User: The target is a DUF5133 domain-containing protein from Streptomyces, possibly just one domain of it, and the binder is an antibody Fv. Where do they meet?

Target sequence: MLSPHWYVVHELLSLLRSRERRAARSPLDSGARQARDDAAYTLCVLMGERSVAAAVEAAERHLARCRRAAPPGVATAPHRTR

Starting Fv: VH: QVQLVQSGAEVKKPGASVKVSCKGSGYNFTIFLIHWVRQAPGQRLEWIGEIFPLFGLIKYNQKFKGRVTLTVDISASTAYMELSSLRSEDTAVYYCAREQPGPTPFIAIWGQGTLVTVSS VL: DVVMTQSPLSLPVTPGEPASISCRSSQSLVDSGGYTFLNWYLQKPGQSPQLLIYGVSNRFSGVPDRFSGSGSGTDFTLKISRVEAEDVGVYYCMQSLHSPLTFGQGTKVEIK

Co-folded model of the target and the binder:
Amino acid sequence: MLSPHWYVVHELLSLLRSRERRAARSPLDSGARQARDDAAYTLCVLMGERSVAAAVEAAERHLARCRRAAPPGVATAPHRTR
Amino acid sequence: QVQLVQSGAEVKKPGASVKVSCKGSGYNFTIFLIHWVRQAPGQRLEWIGEIFPLFGLIKYNQKFKGRVTLTVDISASTAYMELSSLRSEDTAVYYCAREQPGPTPFIAIWGQGTLVTVSS
Amino acid sequence: DVVMTQSPLSLPVTPGEPASISCRSSQSLVDSGGYTFLNWYLQKPGQSPQLLIYGVSNRFSGVPDRFSGSGSGTDFTLKISRVEAEDVGVYYCMQSLHSPLTFGQGTKVEIK
């Protein structure tokens, strides 16, 4: 299994954070809570973690490693890695 | 209604392979882990592996690695488990099951089971 | 692999009386966030397993409140406050933190 592409990790972490904010603003909205929980779950799967907290930490470390390894000025690569 | 419907019972000879299907309906197939679990007669449940359809991410129980292959067909909302080099001790009911997200994700939706009998 | 050990393995009960099933894991089931990944299933004769309890003590939707779970770390208990005839079957604990996921031996509950 290949390591997850940084773009996928970045997009999923951003999605999770966005849905966390929506759920916090609308605490009685069960759809917002479900959307948050689904994004967190997907990040857990991607990062190989059973815990949301551990998955977020792993994602942040992964992105930090990828930024340090990439040359300055490398833009986003919108294509998917197979 | 969320459902997992499995293919029918199979009778195989030792050394053959079997491929069990698990069709999901009533939910977004791509974003939930599908687990495969088996139960030999009178024995405890035994986890075989898991697959996440969206990313094609797979984990196997090392007991089965090299003999089991998990795949999905997203367009058909169907997961597959193939077990090769069958032995008599592989006689079991094989289940697919779907994990539900949450702080402690849990497995609540199970297929009806597929009996695989391996006999000479 | 995490070994899950249940006791008793056979539990004959009189309807209306309480029942208690113990499960012990060979490793802690607590993650870095403090969540505990212990689940209970009932398998009725001829059926697929059905989830009763997840995360130690959370009843799954539709599970009667006579079922309760408790415990911490490596030592867990499922209780049935008053056993009914429909509760017969084999009860399994299962841990979902460590790969591979592992189940206990099962506890067969039957009416005597």

Model: The site is largely helical. The heavy chain covers the target's Tyr41, Thr42, Val45 and Leu46, while the light chain meets a loop carrying Arg50 and Ser51. The structures and binding effects are all predictions, not measurements, and may be mistaken.

Antibody residues carry H: or L: for the heavy or light chain, and target residues have no prefix. Numbering is sequential along each chain. Each trial is compared with the parent sequence, the best design so far.

User: What does H:p.Phe32Ile do?

Model: It comes out behind in the prediction. Either side chain at this CDR-H1 position only grazes Tyr41, so the local contacts explain little. Elsewhere, L:Asp31 stops resting against Ser51.

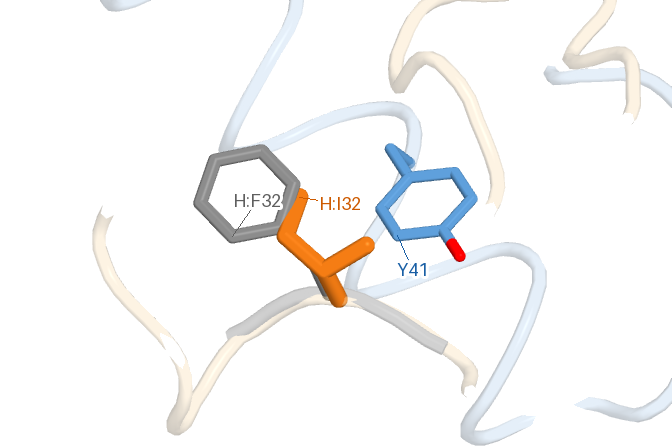
H:p.Phe32Ile beside Tyr41, with the old side chain gray, the new one orange and the target blue. These views use one predicted model apiece and draw its polar contacts as dashes; the text follows the consensus of the predictions, so the two can differ.

User: And L:p.Ser96Phe?

Model: The antibody is far less likely to bind, by the model. L:Ser96 in CDR-L3 has a backbone hydrogen bond with Arg50, whereas the phenylalanine variant has no reliable placement on the target. The ring may be too bulky here.

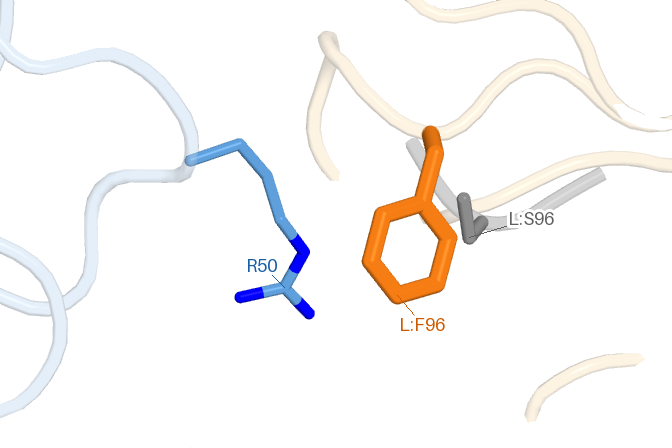
L:p.Ser96Phe with the target's Arg50.

User: How does H:p.Gly102Ser fare?

Model: It is expected to enhance affinity and enters the parent sequence. The CDR-H3 glycine has no lasting target contact, while serine just brushes Asp37. So faint a contact hardly explains the gain.

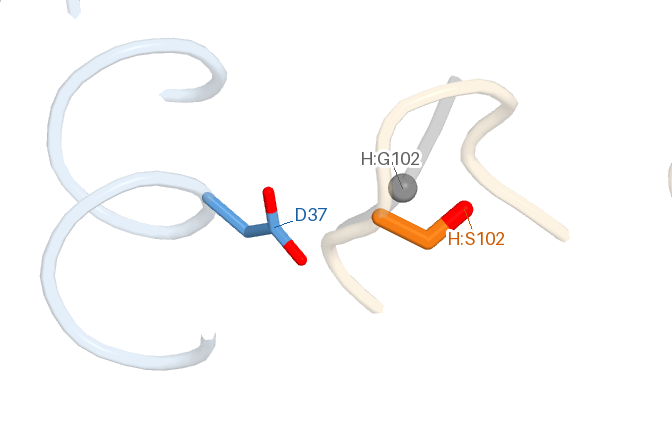
H:p.Gly102Ser with the target's Asp37.

User: What about H:p.Phe52Met together with H:p.Phe55Tyr?

Model: The pair falls far behind in the prediction. These CDR-H2 rings cover a mostly nonpolar patch, H:Phe52 against Val45 and H:Phe55 against Thr42 and Leu46. With one ring removed and a hydroxyl added to the other, no dependable complex emerges. Neither replacement can be blamed separately.

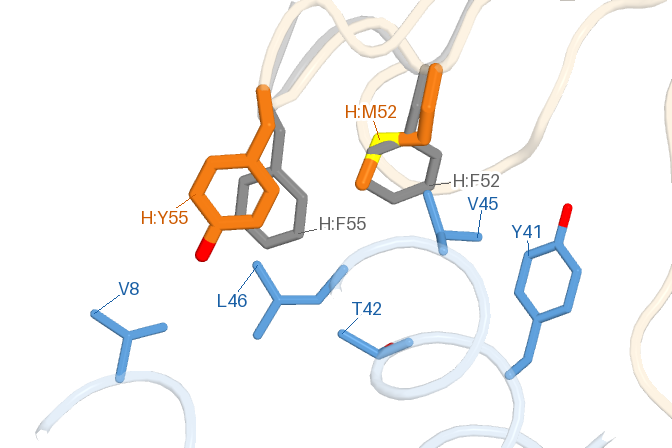
H:p.Phe52Met and H:p.Phe55Tyr with Val8, Tyr41, Thr42, Val45 and Leu46.

User: What happens with L:p.Gly33Ser and L:p.Ser96Asp?

Model: Together they are expected to reduce affinity. L:Ser33 skims Ser51 as well as Ala53, which the glycine already grazes. L:Asp96 keeps the backbone hydrogen bond and adds a salt bridge to Arg50. Some packing appears elsewhere, but H:Lys59 loses its hydrogen bond to the Gly48 backbone, and L:Asp31 and L:Phe37 no longer fit against Ser51. Those losses may outweigh the new charge pair.

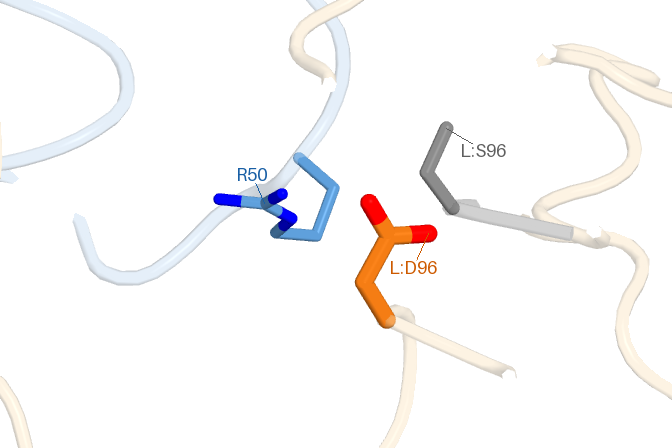
L:p.Ser96Asp with the target's Arg50.

User: And L:p.Asp31Leu?

Model: By the model, this variant is less likely to bind. The CDR-L1 aspartate hydrogen-bonds to Ser51, whereas leucine lies against Arg50 and Ser51 with no polar group to offer. The salt bridge from H:Glu99 to Arg50 and the bond from H:Lys59 to Gly48 also go, suggesting that nonpolar contact is a poor substitute for this polar network.

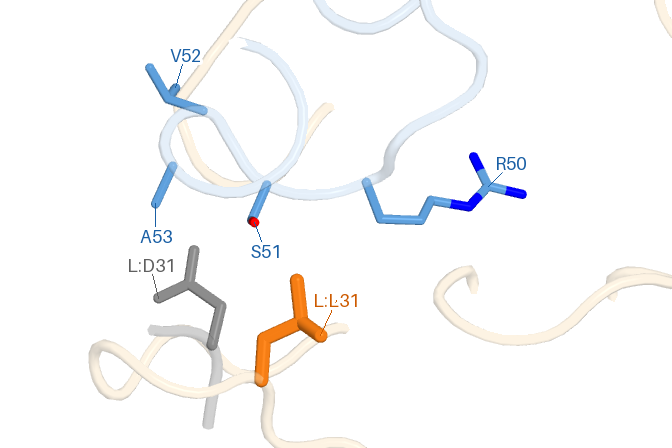
L:p.Asp31Leu with Arg50, Ser51, Val52 and Ala53.

User: What does L:p.Ser96Phe do now that the parent sequence carries H:Ser102?

Model: It again comes out far behind in the prediction. The serine's backbone bond with Arg50 gives way to a complex too uncertain to interpret, so the CDR-H3 change does not rescue it.

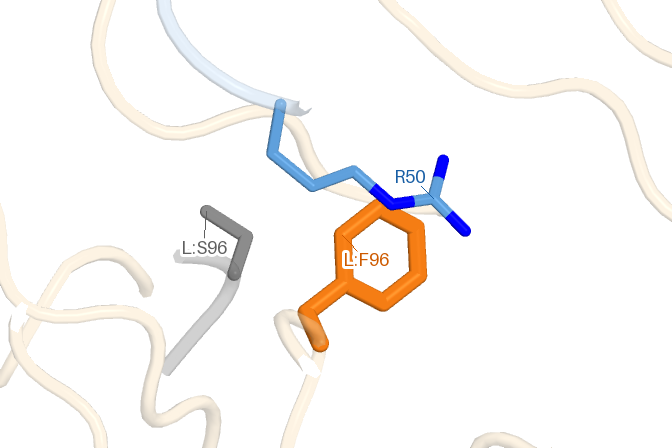
L:p.Ser96Phe shown beside Arg50.

User: How about H:p.Phe52Asp?

Model: This replacement is expected to reduce affinity. Aspartate still touches Val45, but H:Leu33 loses its packing with Tyr41, H:Phe55 with Thr42, and H:Leu57 with Val45. H:Phe55 picks up Val45, and H:Glu50 forms a salt bridge to Arg50, which also comes near the positive H:Lys59. A small charged group probably supports the nonpolar cluster less well than an aromatic ring.

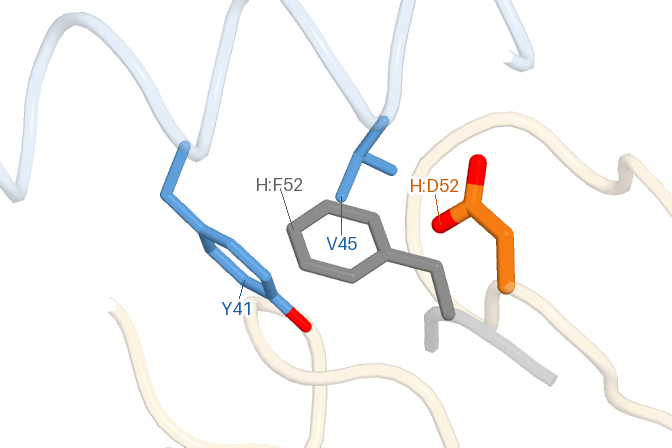
H:p.Phe52Asp with Tyr41 and Val45.

User: What is the result of L:p.Asp31His?

Model: Binding is much less likely, by the model. Histidine keeps a hydrogen bond to Ser51 and leans on it and Arg50. Yet, as with leucine, the H:Glu99 salt bridge, the H:Lys59 bond to Gly48 and the L:Phe37 contact with Ser51 disappear. Both trials suggest that aspartate's charge or compact size matters beyond its hydrogen bond.

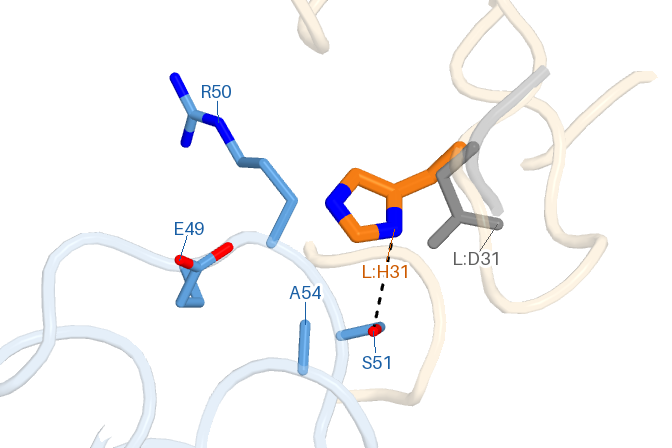
L:p.Asp31His with Glu49, Arg50, Ser51 and Ala54, the old binder overlaid on the new pose.

User: And H:p.Ser102Asn with L:p.Ser96Gln?

Model: They are expected to reduce affinity sharply. H:Asn102 sits more fully against Asp37 than serine does, but L:Gln96 loses the bond with Arg50 and finds no consistent partner. The antibody shifts, gaining contacts with Val8, Asp38 and Thr42 while H:Leu33 loses its packing against Tyr41 and Val45. That central loss may be the cost, though either replacement could cause it.

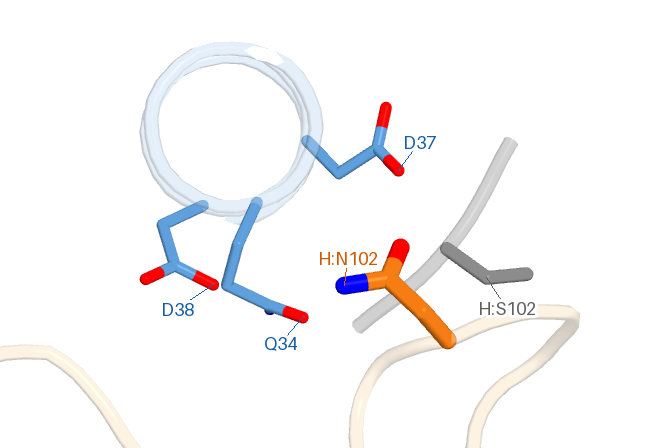
H:p.Ser102Asn with Gln34, Asp37 and Asp38.

User: What about H:p.His35Asp plus L:p.Leu97Gln?

Model: The prediction puts this pair far behind. In the parent sequence, H:His35 lightly touches Arg50, and L:Leu97 grazes Arg50 and Ser51. The variant cannot be placed with confidence, and these marginal contacts do not say why.

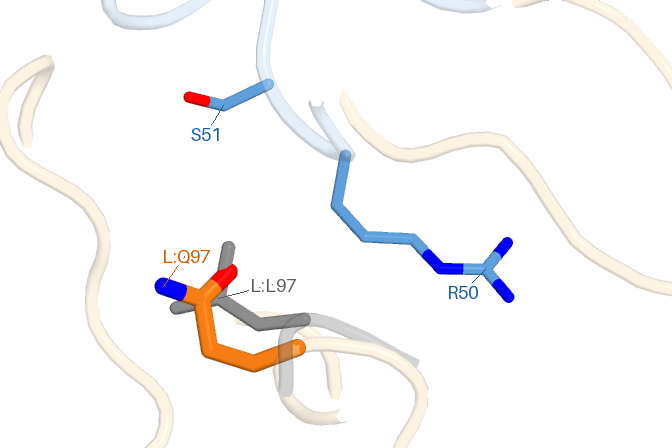
L:p.Leu97Gln with Arg50 and Ser51.

User: How do H:p.Leu57Ile and L:p.Ser96Asp do together?

Model: They come out about level in the prediction, and the parent sequence stays. H:Ile57 trades leucine's contact with Val45 for Met1 and Leu46. L:Asp96 again adds a salt bridge to Arg50, and again the Gly48 bond and packing around Ser51 are lost. Gains and losses may roughly cancel.

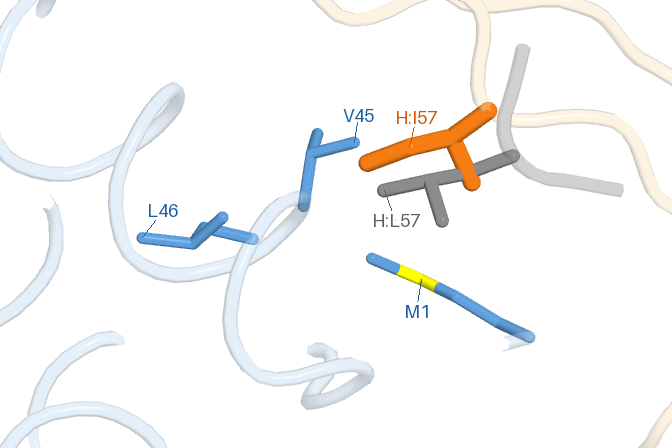
H:p.Leu57Ile with Met1, Val45 and Leu46.

User: And H:p.Leu57Asn?

Model: This design is more likely to bind, by the model, and becomes the parent sequence. Leucine rests against Val45, whereas asparagine hydrogen-bonds to its backbone. Even a nonpolar residue offers polar main-chain atoms, and pairing with them may be the advantage.

Arg50 also changes partners, which could contribute. Its salt bridge moves from H:Glu99 to H:Glu50 and its hydrogen bond from L:Ser96 to L:Ser99, although the like charge of H:Lys59 is now close.

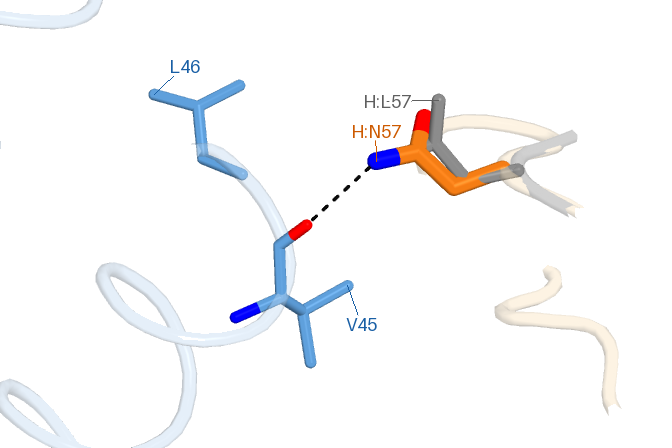
H:p.Leu57Asn with Val45 and Leu46.

User: What follows from H:p.Ile58Val and H:p.Ser102Arg?

Model: A large drop in affinity is expected. H:Ile58 has no persistent target contact and H:Ser102 only brushes Asp37, yet the variant yields no trustworthy arrangement. Arginine could in principle pair with Asp37, but nothing shows that it does, and the two replacements' effects cannot be separated.

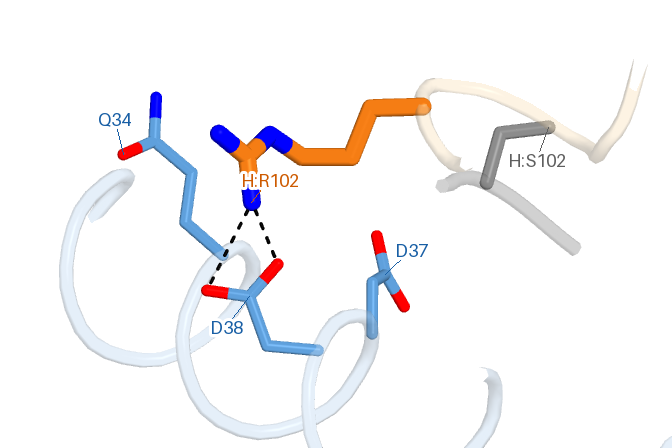
H:p.Ser102Arg with Gln34, Asp37 and Asp38.

User: What does L:p.Leu97Asn do?

Model: It leaves the antibody far less likely to bind, by the model. Leucine only skims Arg50 and Ser51, but with asparagine no convincing complex forms. The contacts do not explain so large an effect; perhaps leucine helps shape CDR-L3.

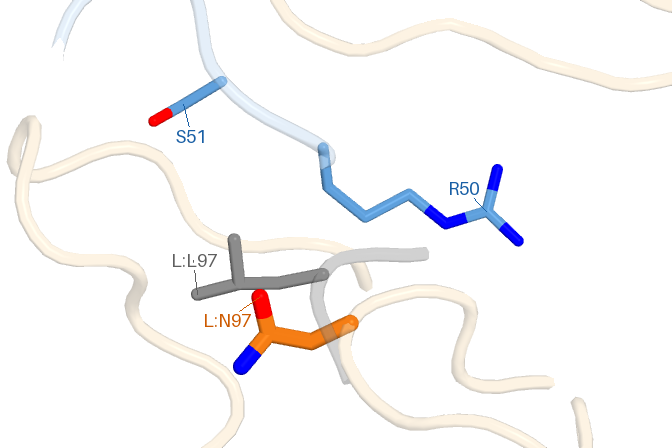
L:p.Leu97Asn with Arg50 and Ser51.

User: And H:p.Glu99Ile?

Model: It lands far behind in the prediction. Both side chains lie against Tyr41, but only the CDR-H3 glutamate hydrogen-bonds to it. Its salt bridge to Arg50 is already absent from this parent sequence, so the lost bond to tyrosine is the likelier cause.

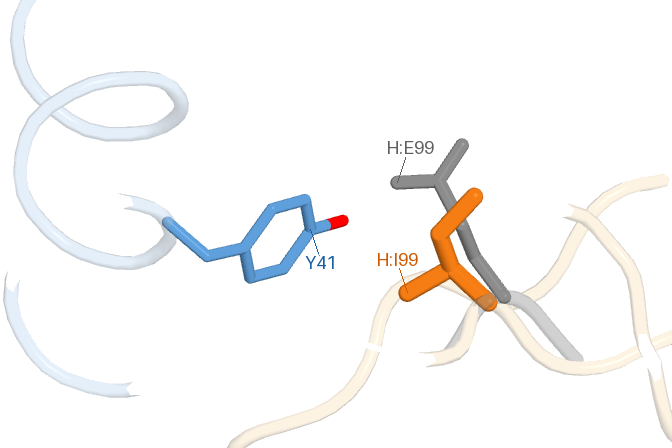
H:p.Glu99Ile with the target's Tyr41.

User: How about H:p.Leu33Lys with L:p.Ser96Pro?

Model: These are expected to reduce affinity greatly. H:Leu33 has a backbone hydrogen bond with Tyr41 and nestles against Tyr41 and Val45, while L:Ser96 now just grazes Arg50. The variant has no credible docked position. Lysine may bring charge into a nonpolar contact, and proline may distort its loop, but this trial isolates neither.

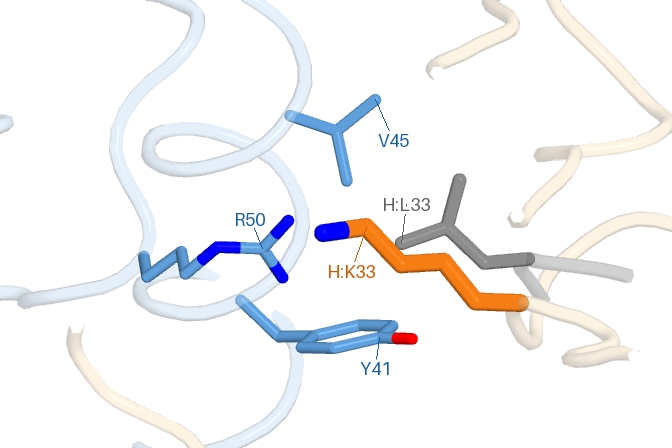
H:p.Leu33Lys with Tyr41, Val45 and Arg50.

User: What about H:p.Phe32His with H:p.Phe52Tyr?

Model: The pair comes out ahead in the prediction, and both are kept. H:His32 grazes Tyr41 and H:Tyr52 rests on Val45, just as the phenylalanines do. Both retain a ring while adding polarity, but the contacts reveal neither why this helps nor which replacement is responsible.

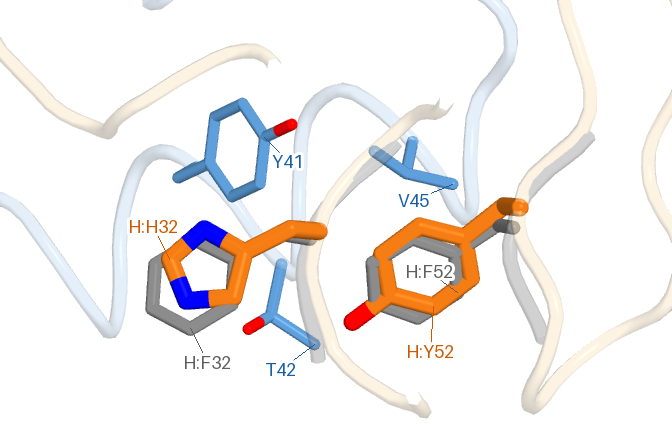
H:p.Phe32His and H:p.Phe52Tyr with Tyr41, Thr42 and Val45.

User: Which design is best overall?

Model: The one carrying H:p.Phe32His, H:p.Phe52Tyr, H:p.Leu57Asn and H:p.Gly102Ser, with the light chain unchanged. It is far ahead of the start in the prediction, and its interface is modelled with confidence.

Final Fv: VH: QVQLVQSGAEVKKPGASVKVSCKGSGYNFTIHLIHWVRQAPGQRLEWIGEIYPLFGNIKYNQKFKGRVTLTVDISASTAYMELSSLRSEDTAVYYCAREQPSPTPFIAIWGQGTLVTVSS VL: DVVMTQSPLSLPVTPGEPASISCRSSQSLVDSGGYTFLNWYLQKPGQSPQLLIYGVSNRFSGVPDRFSGSGSGTDFTLKISRVEAEDVGVYYCMQSLHSPLTFGQGTKVEIK

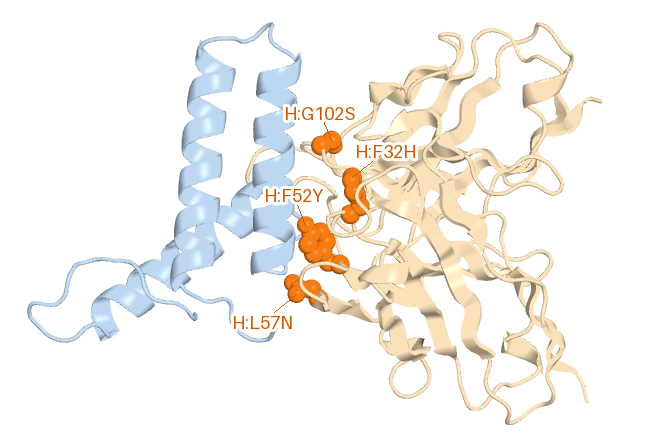
The whole final complex, with the target pale blue, the binder pale orange and side chains that differ from the start as orange spheres.

User: So what does this target want from a binder?

Model: The predictions favor enclosing Tyr41 with the nonpolar H:Leu33, H:Pro101 and H:Pro105, plus a hydrogen bond from H:Glu99. Over Thr42, Val45 and Leu46, they favor aromatic rings, H:Tyr52 and H:Phe55, with H:Asn57 bonding to the Val45 backbone. Near Asp37, which H:Pro103 contacts, the small H:Ser102 does better than glycine.

At the target's loop, they favor polar partners: H:Glu50 and L:Ser99 for Arg50, L:Asp31 for Ser51, and H:Lys59 for the Gly48 backbone. L:Phe37 and L:Leu101 provide packing around Arg50.

They disfavor aspartate in place of the ring at H:52, isoleucine at H:99, leucine or histidine at L:31, a bulky phenylalanine at L:96 and asparagine at L:97. An extra salt bridge need not improve predicted binding when neighboring contacts are lost, and a residue that scarcely meets the target is not necessarily free to change.